The starting design was a 63-residue minibinder directed at a GNAT family N-acetyltransferase from Actinomycetes. All structures and outcomes described here were computed, and none was checked by experiment.

Target sequence: MIVRPAEPADLPTLAPLWRAAWLDGHEGHVPAELMDARGPDHFAVHTEKYIASTLVAAEADGRILGLIILGDDDGEVIQLAVDGSARGKGVGGMLLRSAEERFRGRHREAWLAVVPGNTRARRMYEFHGWRDTGPITYQAPTASGTVDVPVHRYVKDLTASDAEAPGPAAGGPEPQSSLRKPESTA

Starting design: PRLSEFKNSEEYIAFFEKRLEELAEEFKAGKMSEEEYARLAKELRNRMAVFQQAFDPKFRLIQ

The predicted pose of the binder on its target:
Amino acid sequence: MIVRPAEPADLPTLAPLWRAAWLDGHEGHVPAELMDARGPDHFAVHTEKYIASTLVAAEADGRILGLIILGDDDGEVIQLAVDGSARGKGVGGMLLRSAEERFRGRHREAWLAVVPGNTRARRMYEFHGWRDTGPITYQAPTASGTVDVPVHRYVKDLTASDAEAPGPAAGGPEPQSSLRKPESTA
Amino acid sequence: PRLSEFKNSEEYIAFFEKRLEELAEEFKAGKMSEEEYARLAKELRNRMAVFQQAFDPKFRLIQ
Repeated sequence: MIVRPAEPADLPTLAPLWRAAWLDGHEGHVPAELMDARGPDHFAVHTEKYIASTLVAAEADGRILGLIILGDDDGEVIQLAVDGSARGKGVGGMLLRSAEERFRGRHREAWLAVVPGNTRARRMYEFHGWRDTGPITYQAPTASGTVDVPVHRYVKDLTASDAEAPGPAAGGPEPQSSLRKPESTA
Repeated sequence: PRLSEFKNSEEYIAFFEKRLEELAEEFKAGKMSEEEYARLAKELRNRMAVFQQAFDPKFRLIQ
């Protein structure tokens, strides 16, 4: 399994992967108006928009197991999505470490936001040394205006040396059955 | 439609406004109920908003 930049040929695979992972982490945990705004076109269009800042985890046979979308300007992990059939293989941790390495030396701190109900993602970030700094409000645009979505901001300090501290184990602490869900943040 | 099919905002706007106009003409011709028309029009406007977000340099996509 390797991490590589996304390519235009990946687009038909990435959009459904992202959508499935997003639904798994967000259904029942966000306002219905946001669910309506995040149809298939949302994922297809934004996958194409962000392709230059997207990394994928791929097996030797070329099968894509996950994606991560990066905001290089400010050290943001915009999205992290793992295919449901690939859970328990350390895909989320590998993608997350790749993002941290890309940001190291360029940003003092990396950050992300995650809905409070996405407990699998929150446990995975905390296992990899990210710290929950508390609630903020994401004002998500919709066709009718905006909808307020409560989220938690997570950060990781990139100025400390990780070479002298034990790193988190790949894959993180996961219950067996719940470890098969996609790891994503929206 | 795909994002790369449109060069700028004017192109996606024209595309979706034409589809909304066509839908309104079908409704006026009695080809659908008022409830069905409202549902389909909402769906088109939701799709148009996705392209608006994609072309807006100030749009922040987060989780």

The binder met the target with its N-terminal loop, its second helix and its C-terminal tail. In the loop, Arg2, Leu3 and Ser4 gathered around Glu48 on a target helix. From the binder's second helix, Arg47 formed a salt bridge with target Asp41, Val50 and Phe51 rested against target Val45, and Gln53 reached target Pro141. In the tail, Arg60 paired with target Asp74 and Glu76, while Leu61, Ile62 and Gln63 lay among the target's helices and strands. Each mutant was made from the best design so far and compared with it.

Serine 4 to glutamate: predicted binding deteriorated relative to the starting design. Ser4 had hydrogen-bonded to target Glu48 through both its side chain and its backbone. The mutant could not be placed on the target with confidence, so its contacts are unknown. A likely explanation is that glutamate removed a short hydrogen-bond donor and brought a negative charge close to another. Serine was kept.

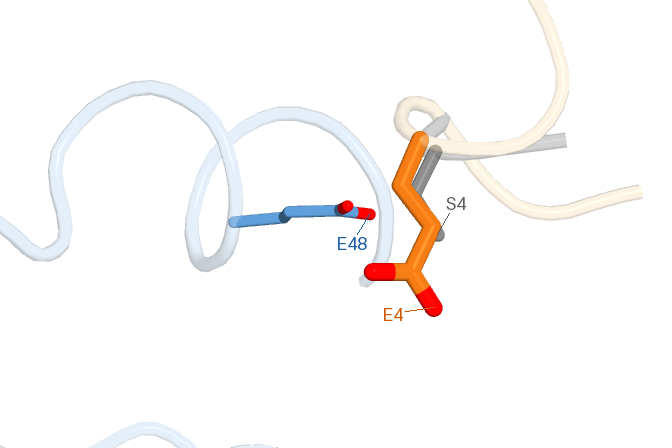
Serine 4 to glutamate beside target Glu48, with the old side chain in gray, the new one in orange and target residues in blue. Throughout, dashed lines are the polar contacts of just the one model drawn; the text counts only contacts that most of the models share.

What arginine 47 to phenylalanine, isoleucine 62 to leucine and glutamine 63 to asparagine together produced was weaker predicted binding. Arg47 had supplied the salt bridge to target Asp41, and Ile62 had touched target Ala113 and Tyr138. Gln63 had lain against target Gln79 and hydrogen-bonded to the backbone of target Val77. No reliable arrangement emerged for the mutant. Phenylalanine cannot form a salt bridge and asparagine has less reach than glutamine, but the loss could not be assigned to any one mutation. All three were dropped.

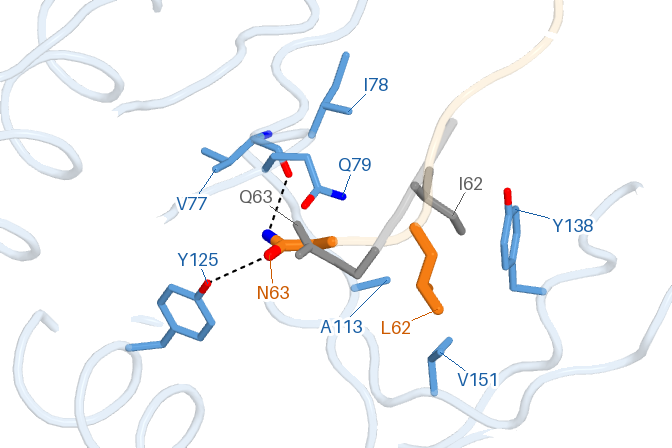
Glutamine 63 to asparagine and isoleucine 62 to leucine, with target Val77, Gln79, Ala113 and Tyr138.

Per the model, glutamine 63 to leucine probably enhanced recognition of the target. The binder's terminal residue left target Val77 and Gln79 and settled against a largely nonpolar group, target Leu34, Val149 and Val151, with Glu183 and Ser184 alongside. Its backbone hydrogen-bonded to target Trp22 and Arg38, and the backbones of binder Leu61 and Ile62 gained bonds to target Tyr50 and Arg38, respectively. Burying a hydrophobic side chain seems to have seated the tail better, outweighing the loss of the Arg2 salt bridge and of the hydrogen bond from Gln53 to target Pro141. This mutant became the best design so far.

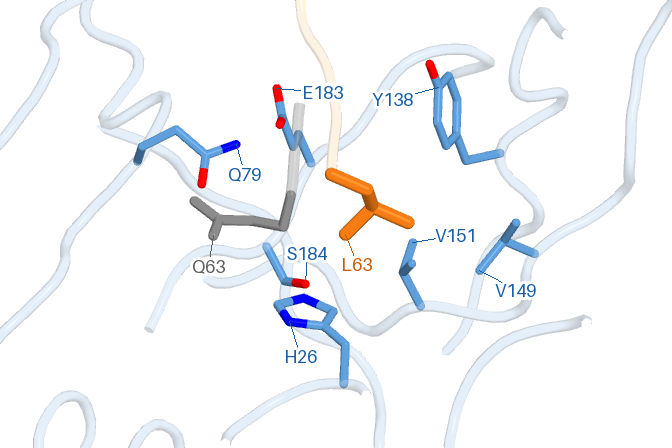
Glutamine 63 to leucine, with target Gln79, Tyr138, Val149 and Val151.

For alanine 49 to proline, glutamine 53 to histidine and leucine 61 to asparagine, made together, predicted binding was sharply down. Ala49 had touched target Ala143, the backbone of Gln53 had bonded to target Lys49, and Leu61 had nestled among target Trp18, His46, Tyr50 and Ile78. The mutant's position on the target was uncertain. Proline tends to disrupt a helix, and asparagine is a poor substitute for leucine in hydrophobic surroundings. Either could have contributed, as could the histidine, and none was retained.

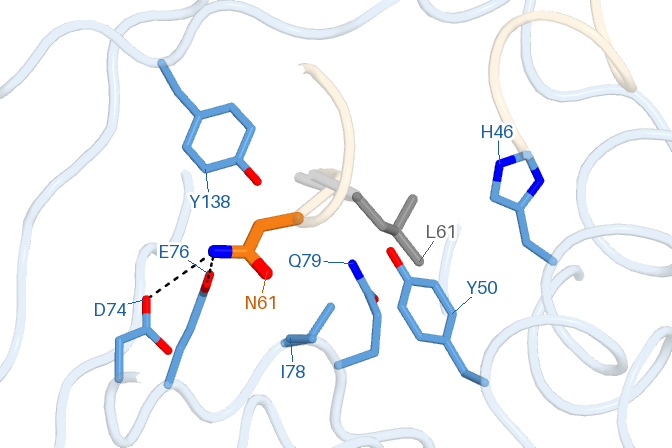
Leucine 61 to asparagine, with target His46, Tyr50, Ile78 and Gln79.

Leucine 63 to arginine was computed to give weaker binding. Arginine touched target Tyr138 but gave up leucine's contacts with target Leu34, Val149 and Val151, along with the backbone hydrogen bonds to target Trp22 and Arg38. The neighboring Ile62 also lost its bond to target Arg38. A long, charged side chain was apparently unsuited to the nonpolar patch, and leucine stayed.

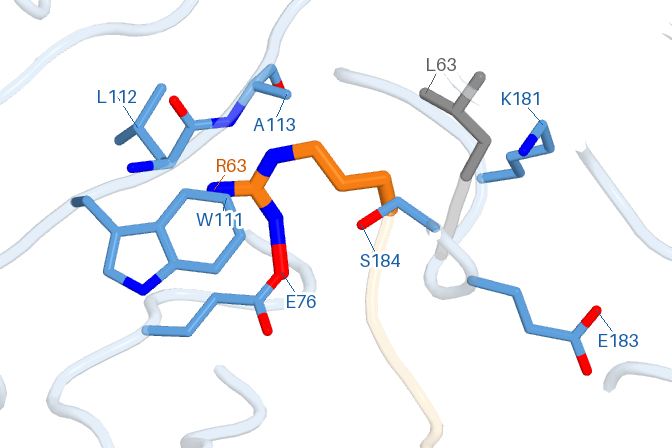
Leucine 63 to arginine, with target Glu76, Trp111, Ala113 and Glu183.

The mutant combining leucine 3 to phenylalanine, arginine 47 to lysine and isoleucine 62 to methionine was predicted to bind the target better. Phe3 kept the contacts leucine had made with target Val45, Glu48 and Lys49. Lys47 stayed against target Asp41, though without arginine's salt bridge in this model. Met62 retained target Tyr138 and reached target Trp111 and Ala113, giving up isoleucine's contacts with target Arg38 and Glu183. Elsewhere, the backbone of Arg60 bonded to target Tyr138, while binder Lys42 lost a salt bridge to target Asp36. Flexible methionine may fit well between aromatic rings, but no mutant isolated its contribution. All three mutations were carried forward.

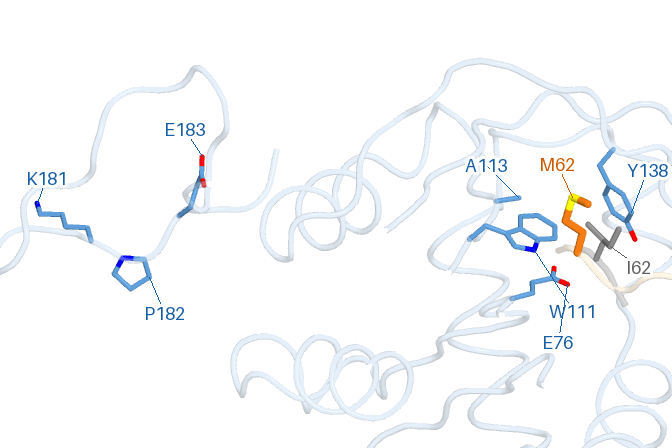
Isoleucine 62 to methionine, with target Trp111, Ala113, Tyr138 and Glu183.

Phenylalanine 3 to tryptophan, methionine 62 to phenylalanine and leucine 63 to threonine: predicted binding deteriorated greatly. Phe3 had lain along the target helix bearing Val45, Met62 beside target Trp111 and Tyr138, and Leu63 against target Leu34, Val115, Val149 and Val151. The model could not settle on a placement for the mutant. Two side chains had grown bulkier and the third smaller and more polar, so crowding and lost hydrophobic contact were both plausible causes. The set was discarded.

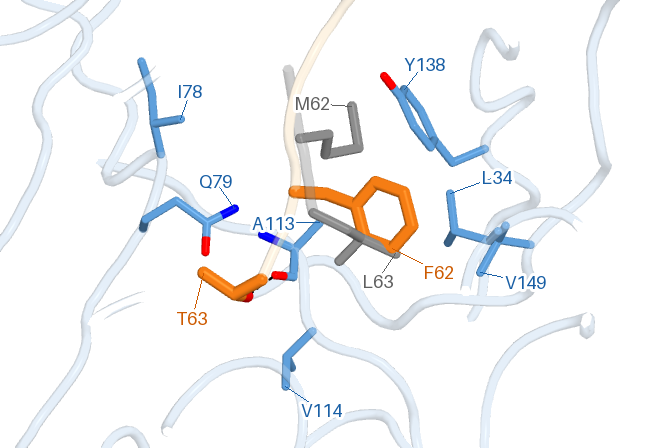
Leucine 63 to threonine and methionine 62 to phenylalanine, with target Leu34, Ala113, Tyr138 and Val149.

Serine 4 to lysine produced weaker predicted binding. Lysine kept the backbone hydrogen bond to target Glu48 and lay against that residue, but it lost serine's side-chain hydrogen bond and formed no salt bridge in return. Since both glutamate and lysine had fared worse here, the position seemed to depend on a short, well-placed hydroxyl more than on charge. Serine again remained.

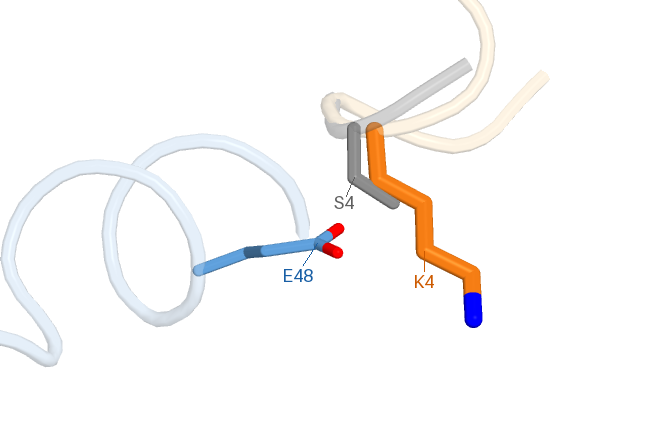
Serine 4 to lysine beside target Glu48.

According to the model, glutamine 53 to glutamate probably strengthened recognition of the target. Glutamine had rested against target Pro141 and hydrogen-bonded to its backbone. Glutamate gave up that bond but stayed against the proline, and it added a salt bridge with target Arg38 and a hydrogen bond to target Tyr138. The two side chains are almost the same size, which suggests that the gain came from placing a negative charge near the arginine. Along the same binder helix, Lys42 recovered its salt bridge with target Asp36, and Arg45 and Asn46 met target Ala143 and Ala37, respectively. Binder Val50 lost contact with target Asp41, and Arg60 its backbone bond to target Tyr138. This mutant became the best design so far.

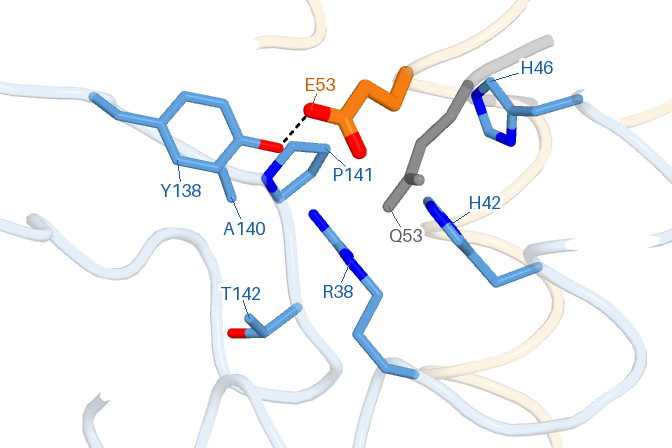
Glutamine 53 to glutamate, with target Arg38, Tyr138 and Pro141.

For methionine 62 to tyrosine, the prediction was that binding went down. Methionine had touched target Trp111, Ala113, Ile136 and Tyr138. Tyrosine kept the two aromatic partners but exchanged Ala113 and Ile136 for target Glu76, and binder Phe59 lost contact with target Gln139. The rigid ring probably could not follow the nonpolar surface as closely as a flexible chain could. Methionine was retained.

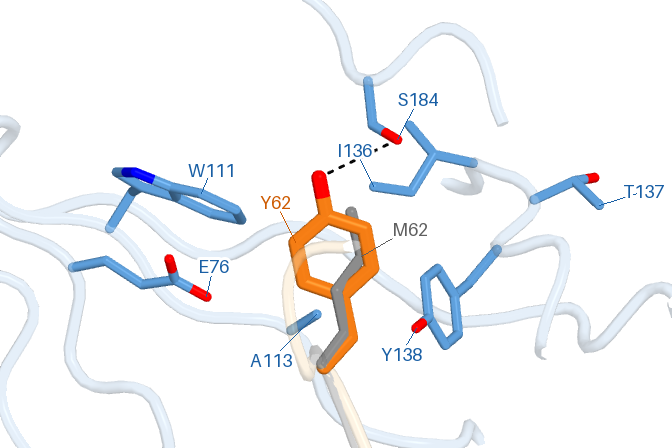
Methionine 62 to tyrosine, with target Glu76, Trp111, Ala113, Ile136 and Tyr138.

Much weaker binding was computed for phenylalanine 51 to alanine. The ring's contact had been with target Val45, and without it the model found no dependable placement for the binder. So modest a contact does not fully explain so large an effect. The ring may also have supported the binder's own fold, although that was not established. Phenylalanine stayed.

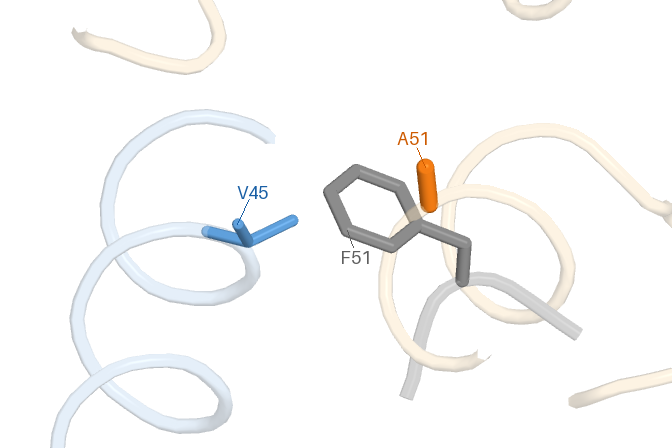
Phenylalanine 51 to alanine beside target Val45.

The leucine 63 to glutamine mutant, which restored the original residue, was predicted to bind the target worse. Leucine had been surrounded by target His26, Val115, Tyr138, Val149, Val151 and Ala186, with its backbone bonded to target Arg38. Glutamine returned to target Ile78 and Gln79 and made hydrogen bonds to target Val77, Ala113 and Tyr125, while the backbone of binder Met62 gained one to target Gln79. These polar contacts apparently did not repay the loss of hydrophobic burial, a reminder that extra hydrogen bonds need not make a better interface. Leucine was kept.

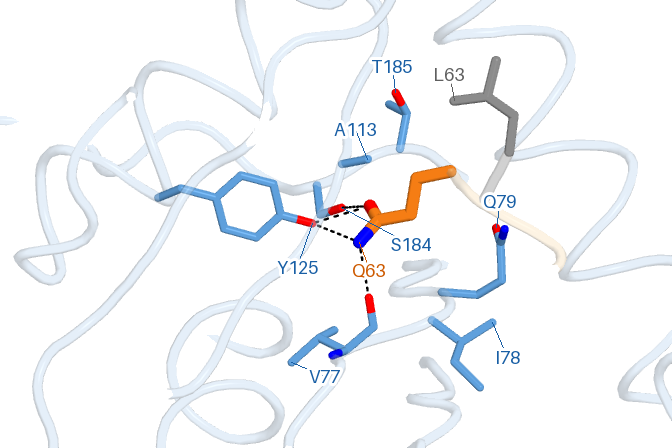
Leucine 63 to glutamine, with target Val77, Ile78, Gln79, Ala113 and Tyr125.

Arginine 2 to methionine, glutamate 53 to arginine and methionine 62 to proline: predicted binding fell steeply. The binder shifted on the target. Met2 still touched target Glu48 but could not form arginine's salt bridge. Arg53 brought a positive charge close to target Arg38, where glutamate had offered a complementary one. Pro62 lay against target Arg38, His42, His46 and Pro141, away from methionine's site by target Trp111. The shift also cost the contacts of binder Lys42, Arg45 and Asn46 with target Asp36, Ala143 and Ala37. Charge repulsion was a plausible contributor, but the three effects could not be separated, and all three mutations were set aside.

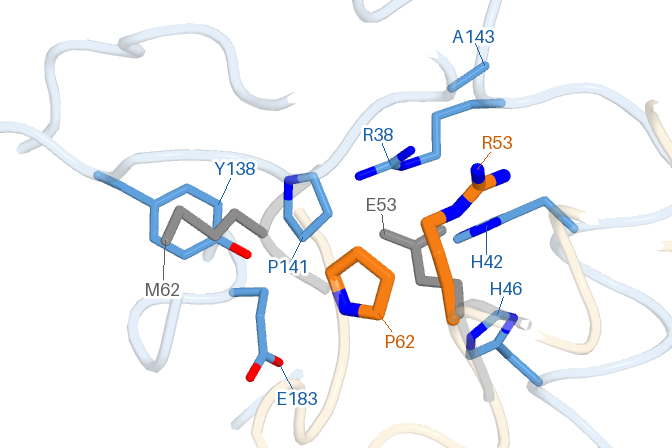
Methionine 62 to proline and glutamate 53 to arginine, with the old binder laid onto the new pose and target Arg38, His42, His46 and Pro141 drawn.

What leucine 61 to serine produced was weaker predicted binding. Leucine had filled a space bordered by target Trp18, His46 and Ile78. Serine instead touched target Tyr50 and made a backbone hydrogen bond to target Gln79. Nearby, binder Phe59 lost target Thr146 and Leu63 lost target Val115. The small polar side chain probably left the site underfilled and loosened the tail, which would also fit the earlier mutant containing asparagine here. Leucine remained.

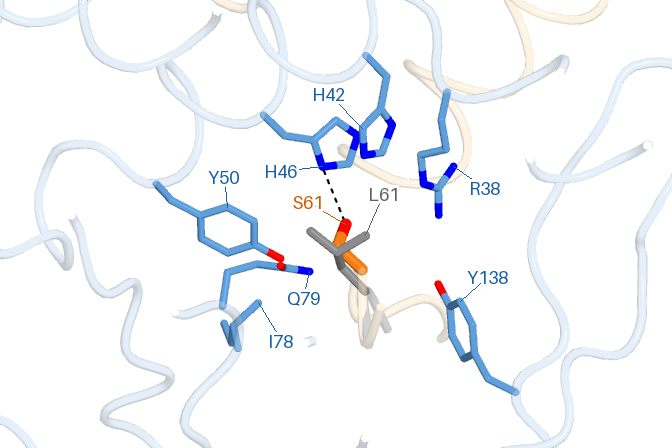
Leucine 61 to serine, with target His46, Tyr50, Ile78 and Gln79.

Per the model, arginine 60 to tyrosine probably impaired recognition of the target severely. Arginine had formed salt bridges with target Asp74 and Glu76, and the mutant could not be positioned with any certainty. A neutral aromatic ring cannot balance neighboring carboxylates, so the result suggests that this charge pairing anchored the tail. Arginine was retained.

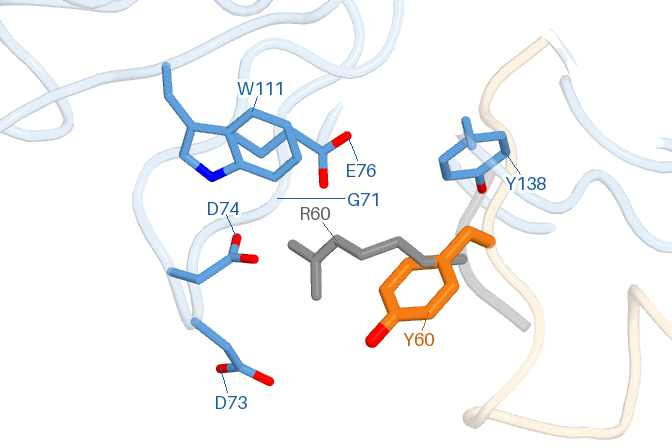
Arginine 60 to tyrosine, with target Asp74, Glu76, Trp111 and Tyr138.

For glutamine 52 to arginine, alanine 54 to methionine and leucine 63 to valine together, predicted binding was far down. Gln52 had touched target Pro141, Ala54 had sat against target His46 with its backbone bonded to target Lys49, and Leu63 had occupied the patch around target Val149. No trustworthy model of the complex resulted. Methionine may have crowded the space that alanine fitted, valine may have been too short, or the added charge may have interfered. None of the mutations was adopted.

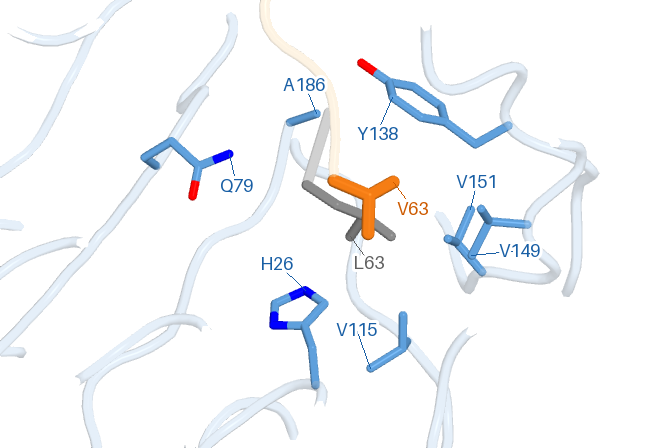
Leucine 63 to valine, with target His26, Val115, Tyr138, Val149 and Val151.

The best design overall was the one obtained with glutamine 53 to glutamate. It also carried leucine 3 to phenylalanine, arginine 47 to lysine, isoleucine 62 to methionine and glutamine 63 to leucine. Its interface was modelled with confidence, and it was predicted to bind far better than the starting design.

Final design: PRFSEFKNSEEYIAFFEKRLEELAEEFKAGKMSEEEYARLAKELRNKMAVFQEAFDPKFRLML

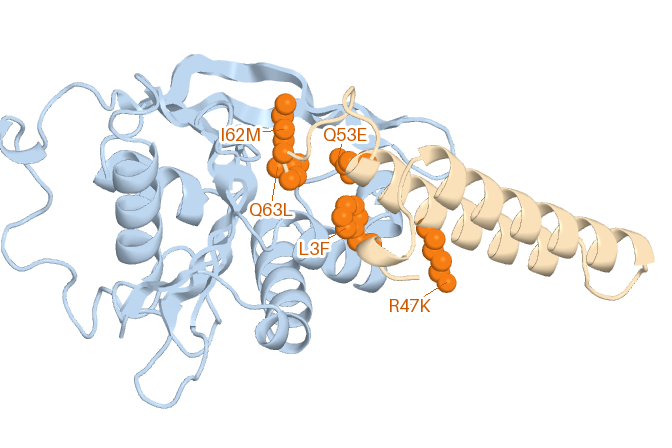
The whole final complex, with the target in pale blue, the binder in pale orange and the side chains that differ from the start as orange spheres.

Taken together, the predictions favored a binder with a hydrophobic tail held in place by complementary charges. The tail did best with leucine at 61 against target Trp18, His46 and Ile78, flexible methionine at 62 beside target Trp111 and Tyr138, and leucine at 63 against target Val115, Val149 and Val151. Binder position 60 called for a positive side chain facing target Asp74 and Glu76, and position 53 for a negative one facing target Arg38. Along the target helix bearing Val45 and Glu48, the predictions favored the large nonpolar ring of Phe51 and the small hydroxyl of Ser4. Arg2, Phe3 and Lys47 also contributed contacts, with Lys47 forming a salt bridge to target Asp41 in the final model, but none was tested alone. The changes to avoid were polar or charged side chains in place of the tail's leucines, tyrosine at 60 or 62, a long charged residue at 4 and removal of the ring at 51. Mutants that included a positive charge at 53 or a proline at 49 or 62 were also strongly disfavored, though other mutations may have shared the blame.